Researcher: The target is an Smr domain-containing protein from a Spirochaetota bacterium.

Target sequence: MIKGNTDNSDEYIIIELSDTIDLHCFHPKDIKGILDEFLDNALTKRYKKVEIIHGKGKSVNKSIVHNYLKQDPRIINFFDKPGNWGTTVVILKNGE

Starting nanobody, numbered sequentially along the chain: QVQLVESGGGLVQAGGSLRLSCAASGITSSIRFMGWYRQAPGKERELVAGIYLLIGLKYYADSVKGRFTISRDNAKNTVYLQMNSLKPEDTAVYYCAASERRIRDPDYWGQGTQVTVSS

Modeller: Every structure and binding outcome here is computed, not measured.

Researcher: Trial 1 makes Y52T and L53S in the binder's CDR2 and R101Y in CDR3. Do they improve recognition of the target?

Modeller: No, predicted recognition worsens, so the starting design remains the baseline. Tyr52 lies against the target's helical Glu37, Asp40 and Asn41, hydrogen bonding to Asp40 and the Asn41 backbone. Leu53 and Arg101 only graze the target. The variant has no reliable pose, plausibly because threonine cannot match tyrosine's reach.

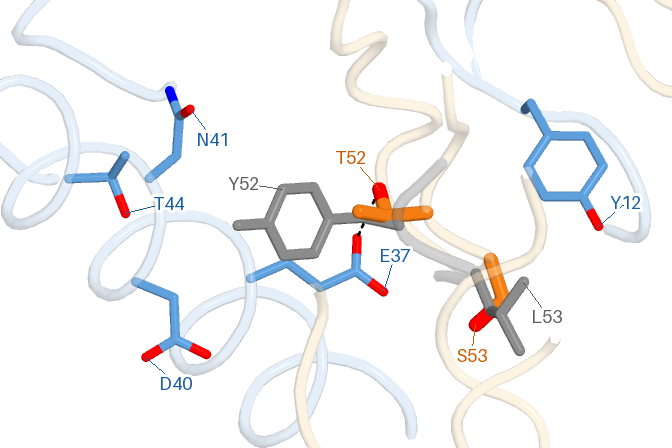
Y52T and L53S near target Glu37, Asp40 and Asn41, with old side chains gray, new ones orange and target residues blue. These views use one predicted model apiece and draw its polar contacts as dashes; the text follows the consensus of the predictions, so the two can differ.

Researcher: Does the binder bind better with Y52K and L53I in trial 2?

Modeller: No, it is predicted to bind far worse, with no dependable placement. Lysine might seem suited to the target's acidic Glu37 and Asp40, but charge may be a poor replacement for Tyr52's flat ring and hydroxyl.

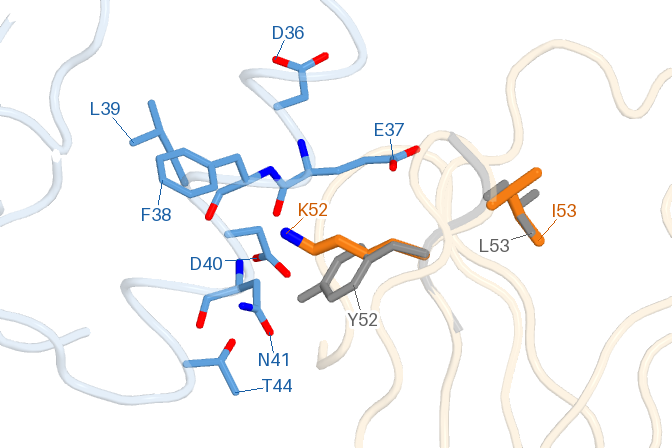
Y52K and L53I overlaid on the earlier pose, near target Glu37, Asp40 and Asn41.

Researcher: Do I55R and R101K, in trial 3, reduce affinity?

Modeller: Yes, predicted affinity falls sharply, and the pose becomes uncertain. Ile55 in CDR2 nestles against target Ile2, Ile34, Glu37 and Phe38. That largely hydrophobic patch probably accommodates a long, charged arginine badly, while the substitution at peripheral position 101 keeps its charge.

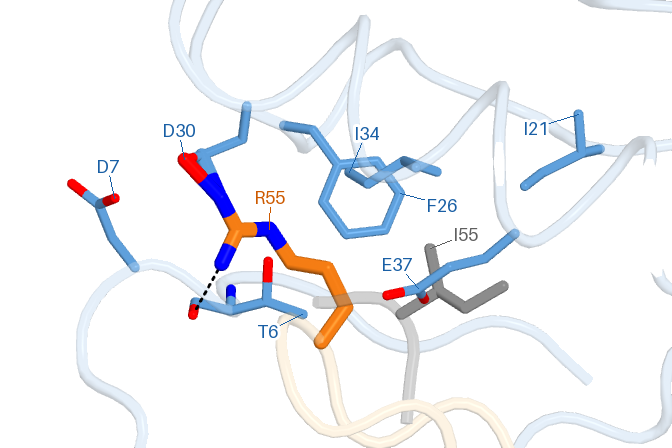
I55R near target Ile21, Ile34 and Glu37.

Researcher: Trial 4 combines I55T and K58T in CDR2 with E100R in CDR3. Does recognition improve?

Modeller: Yes, predicted recognition improves, and all three enter the baseline. Thr55 gives up target Ile2 and Phe38 but keeps Ile34 and the backbone hydrogen bond to Glu37, adding another bond to that glutamate. Its methyl and hydroxyl seem suited to this partly polar spot. Position 58 trades packing on target Ile14 for a backbone hydrogen bond to Lys45, and the binder's Leu57 now reaches target Phe38. Position 100 has no steady contact either way. No single substitution can take the credit.

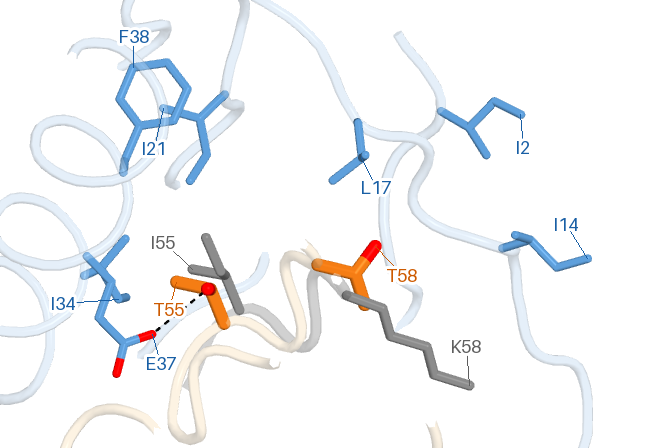
I55T and K58T near target Ile14, Ile34, Glu37 and Phe38.

Researcher: Is binding better with L53H and CDR3's P106V in trial 5?

Modeller: Yes, it is predicted to be better, and both carry forward. Where Leu53 only brushes target Glu37, His53 makes a backbone hydrogen bond to it. The binder's Leu54 regains packing on Glu37, though its Tyr59 loses target Lys45. Position 106 has no steady contact before or after, so any contribution from it is unexplained.

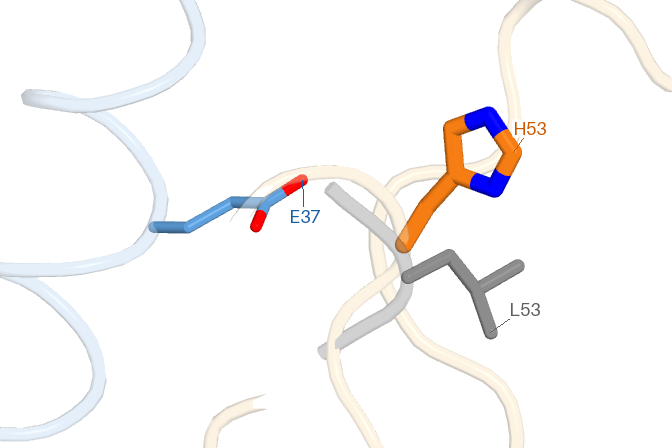
L53H beside target Glu37.

Researcher: Does trial 6, with Y52H and CDR3's R102F, reduce affinity?

Modeller: Yes, predicted affinity drops steeply, leaving no trustworthy pose. Histidine is aromatic but shorter than Tyr52 and may miss its hydrogen bonds. Arg102 rests on target Asp40, close to the like-charged loop residue Arg74. Phenylalanine removes that repulsion, but any benefit is invisible in this pair.

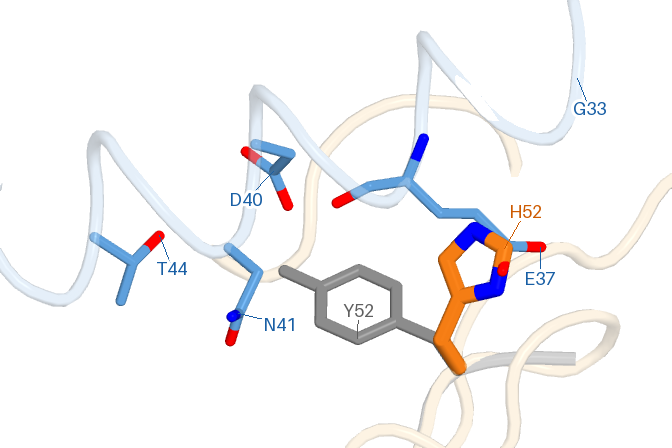
Y52H overlaid on the earlier pose, near target Glu37, Asp40 and Asn41.

Researcher: Trial 7 has L54F, T58M and R102S. Is recognition improved?

Modeller: No, modelled recognition is far worse, and the pose shifts. Leu54 in CDR2 covers target Gly33, Ile34 and Glu37, and phenylalanine extends to Asp30 too. Met58 exchanges the bond to target Lys45 for packing on Ile14, while Ser102 hydrogen bonds to Asp40. The contacts don't readily explain the loss, though the larger ring may displace the loop.

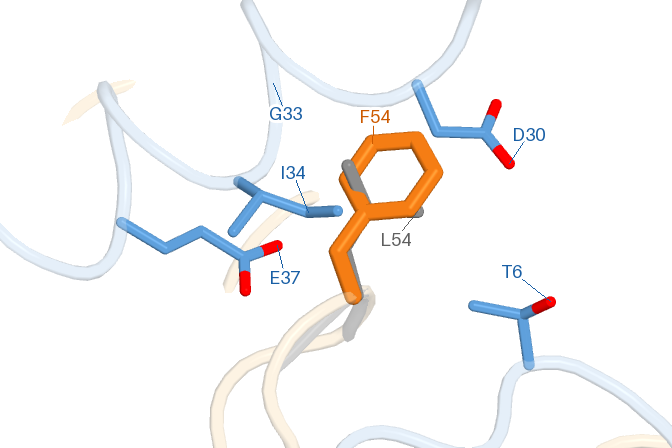
L54F near target Asp30, Gly33 and Ile34, with the old binder overlaid on the new pose.

Researcher: Does the binder bind better with Y52H, G56D and R104L in trial 8?

Modeller: No, the prediction is far worse, without a settled pose. Gly56 in CDR2 has no steady contact, and Arg104 in CDR3 only skims target Thr44. Losing Tyr52 is again a suspect, although aspartate could also restrict the loop and bring negative charge toward an acidic surface.

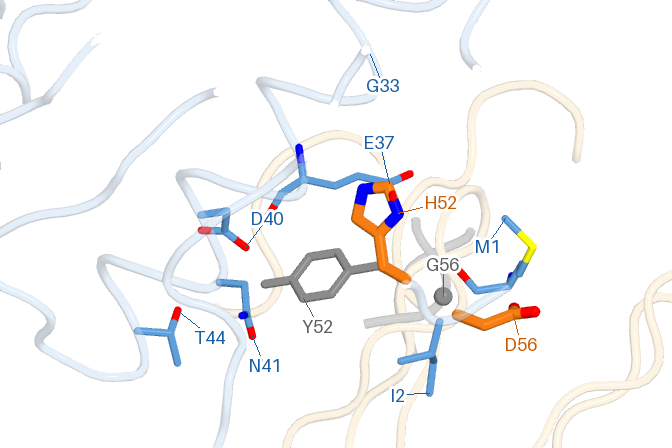
Y52H and G56D overlaid on the earlier pose, near target Ile2, Glu37 and Asp40.

Researcher: Do L54N, R101Q and R104G reduce affinity in trial 9?

Modeller: Yes, computed affinity decreases greatly. Asn54 adds a hydrogen bond to target Glu37 but abandons Gly33 and Ile34. Gln101 still just brushes target Asp40, and Gly104 loses the light touch on Thr44. As the pose moves, the binder's His53 loses its bond and Arg102 its packing. The new polar contact apparently cannot offset the lost hydrophobic cover and positive charges.

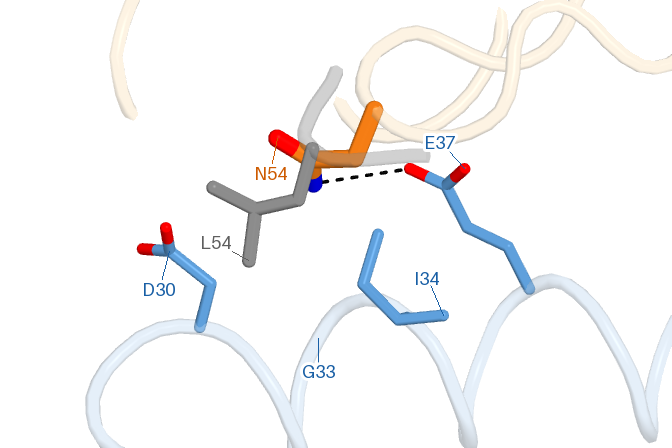
L54N near target Gly33, Ile34 and Glu37.

Researcher: Trial 10 brings R32A and F33V in CDR1, plus H53F. Do they improve recognition?

Modeller: Yes, predicted recognition improves, making this the baseline. Ala32 and Phe53 only graze target Glu37, giving up Arg32's packing and His53's backbone bond. Position 33 makes no steady contact either way. In the shifted pose, the binder's Tyr59 regains target Lys45, Arg102 packs against target Arg74, and Arg101 has a salt bridge to target Asp36 despite nearing Lys32. The gain may come from this reseating.

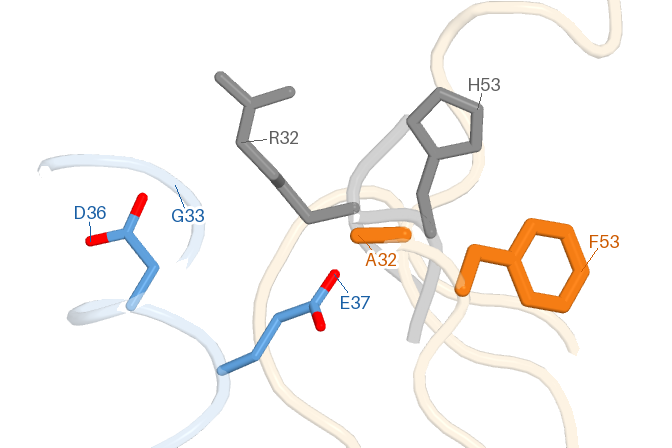
R32A and H53F near target Gly33, Asp36 and Glu37.

Researcher: Is binding better with Y52R, F53L and G56D in trial 11?

Modeller: No, it is expected to be far worse, and no clear pose emerges. Phe53 and Gly56 only lightly touch target Glu37 and Ile14, respectively. The likelier loss is Tyr52's packing and hydrogen bonding, which arginine may not reproduce, though Asp56 could contribute.

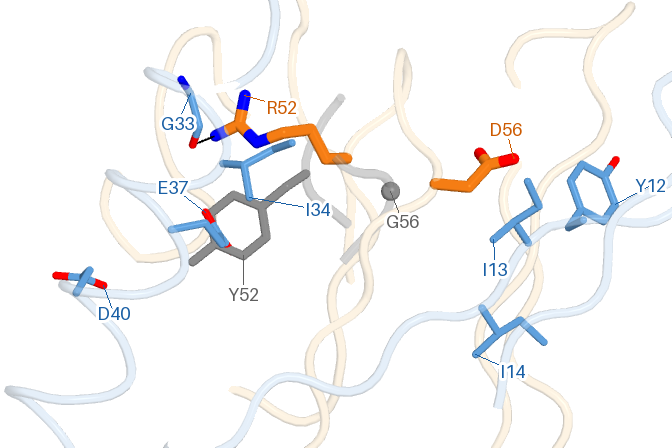
Y52R and G56D near target Ile14, Glu37 and Asp40.

Researcher: Does trial 12, L57D with R104D, reduce affinity?

Modeller: Yes, predicted affinity falls heavily, and the binder cannot be placed with confidence. Leu57 in CDR2 sits against target Ser18, Phe38 and Asn41, where an aspartate would probably be costly to bury. Arg104 is marginal to the interface, but both substitutions make the binder more negative opposite an acidic helix.

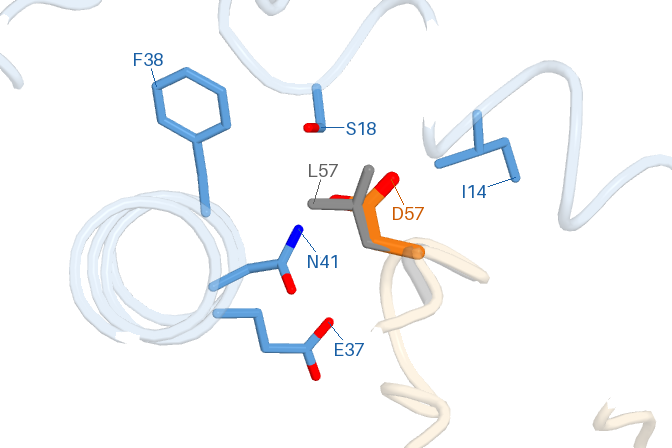
L57D overlaid on the earlier pose, near target Ser18, Phe38 and Asn41.

Researcher: Trial 13 makes F53V, L54V and T55V. Does recognition improve?

Modeller: No, modelled recognition worsens greatly, with no reliable pose. Phe53 has little contact to lose, but Val54 may be too short to cover target Gly33 and Ile34, and Val55 lacks threonine's hydroxyl for bonding to Glu37. Consecutive valines might also reshape the loop.

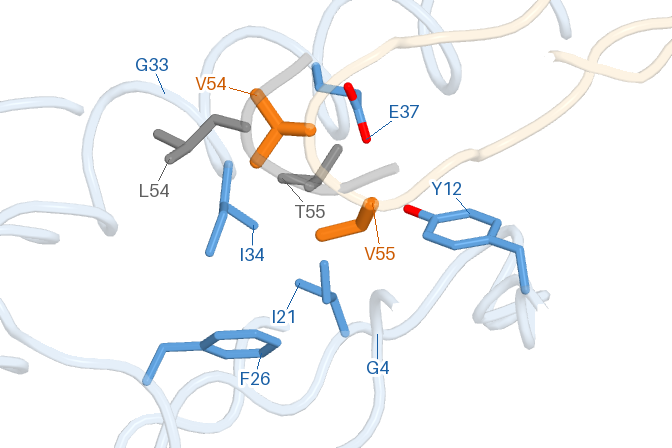
L54V and T55V near target Gly33, Ile34 and Glu37.

Researcher: Does the binder bind better with A32V, I51L and L54F in trial 14?

Modeller: No, it is predicted to bind worse. Val32 still only grazes target Glu37, and position 51 in CDR2 stays without steady contact. Phe54 again adds target Asp30, and again the pose shifts. The binder's Thr58 gains a backbone bond to target Asn41, but Arg101 loses its salt bridge to Asp36, which may matter more.

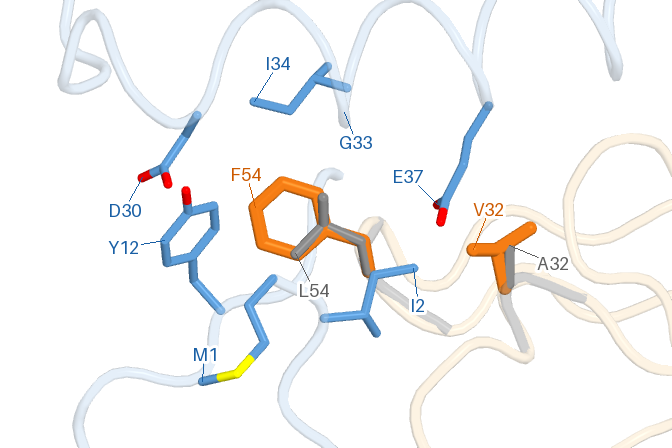
L54F and A32V near target Asp30, Ile34 and Glu37, with the old binder overlaid on the new pose.

Researcher: Do A32H, T58F and R102F reduce affinity in trial 15?

Modeller: No, predicted affinity seems steady, and the baseline stays. The pose shifts, with His32 hydrogen bonding to target Glu37 and Phe58 keeping the backbone bond to Lys45. Phe102 retains target Asp40 and Arg74, adds Asp36 and removes the repulsion, yet there is no net gain. Since R102F is tolerated here, Y52H looks the likelier problem in trial 6.

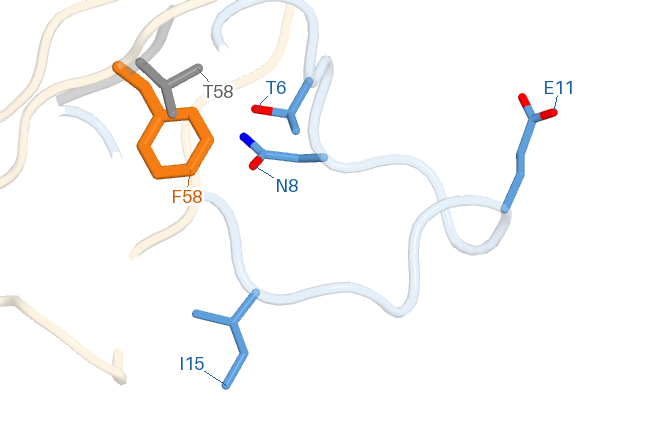
T58F near target Asn8, Glu11 and Ile15.

Researcher: Trial 16 combines Y52D, L54F and L57F. Is recognition improved?

Modeller: No, computed recognition is far worse, and the pose is unresolved. Asp52 would put negative charge beside target Glu37 and Asp40, while larger rings may crowd the leucine sites at target Ile34 and Phe38.

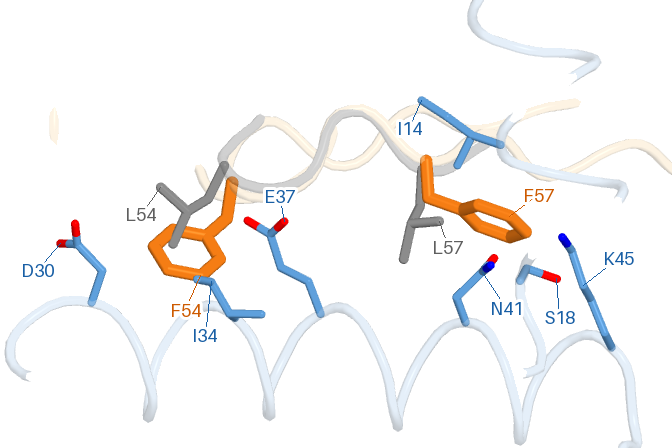
L54F and L57F overlaid on the earlier pose, near target Ile34, Glu37 and Asn41.

Researcher: Is binding better with Y52N, R102N and I103R in trial 17?

Modeller: No, the prediction is far worse, with no convincing pose. Asparagines are probably too short to replace Tyr52's broad contact or Arg102's span across target Asp40 and Arg74. Ile103 in CDR3 packs on target Thr44 and bonds through its backbone to Asp40, an arrangement arginine could disturb.

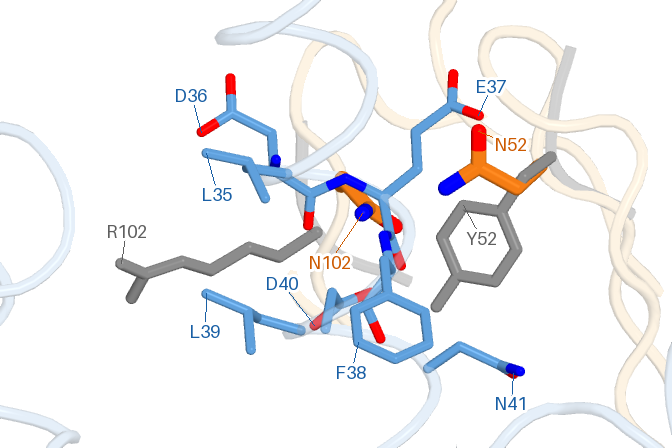
Y52N and R102N overlaid on the earlier pose, near target Asp36, Glu37 and Asp40.

Researcher: Do L54H and G56T reduce affinity in trial 18?

Modeller: Yes, predicted affinity decreases sharply, and the placement is uncertain. Histidine brings a polar ring to Leu54's nonpolar contact with target Gly33 and Ile34. Threonine may also strain the loop at Gly56, which only brushes target Ile14.

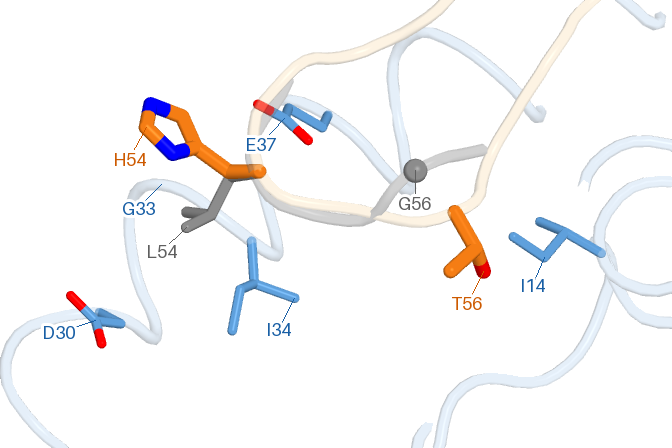
L54H and G56T overlaid on the earlier pose, near target Ile14, Gly33 and Ile34.

Researcher: Which design is best overall?

Modeller: The trial 10 design, carrying R32A, F33V, L53F, I55T, K58T, E100R and P106V. It is predicted to bind far better than the start, with a confidently modelled interface.

Final sequence: QVQLVESGGGLVQAGGSLRLSCAASGITSSIAVMGWYRQAPGKERELVAGIYFLTGLTYYADSVKGRFTISRDNAKNTVYLQMNSLKPEDTAVYYCAASRRRIRDVDYWGQGTQVTVSS

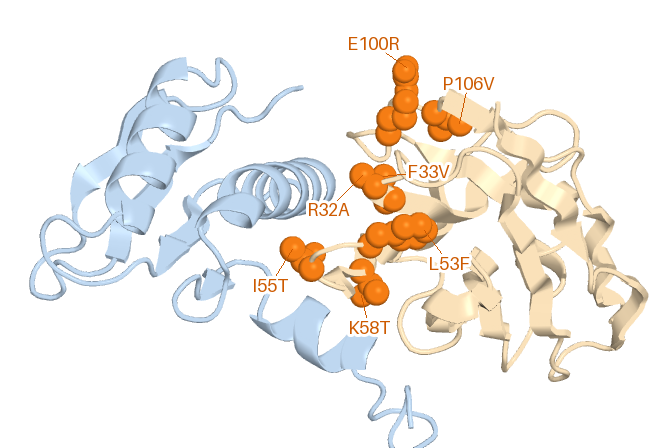
The final complex, target pale blue and binder pale orange, with side chains that differ from the start as orange spheres.

Researcher: What does this target want from a binder?

Modeller: The predictions favor a CDR2 fitted along the target's helical surface from Gly33 to Lys45. They favor Tyr52 for packing and hydrogen bonding at target Asp40 and Asn41, leucines at 54 and 57 against target Ile34 and Phe38, and a small, hydroxyl-bearing Thr55 at target Glu37. The binder's Thr58 backbone and Tyr59 ring hold the Lys45 end. In CDR3, Arg101 pairs with target Asp36, Arg102 spans Asp40 and Arg74, and Ile103 covers Thr44. Binder positions 32, 53, 58 and 102 appear more adaptable.

The predictions disfavor replacing the binder's Tyr52, Leu54, Gly56 or Leu57, putting arginine at 55, or adding acidic residues to CDR2, although each was tried only alongside other substitutions. An extra contact appears to be of little use if it unsettles that loop's fit.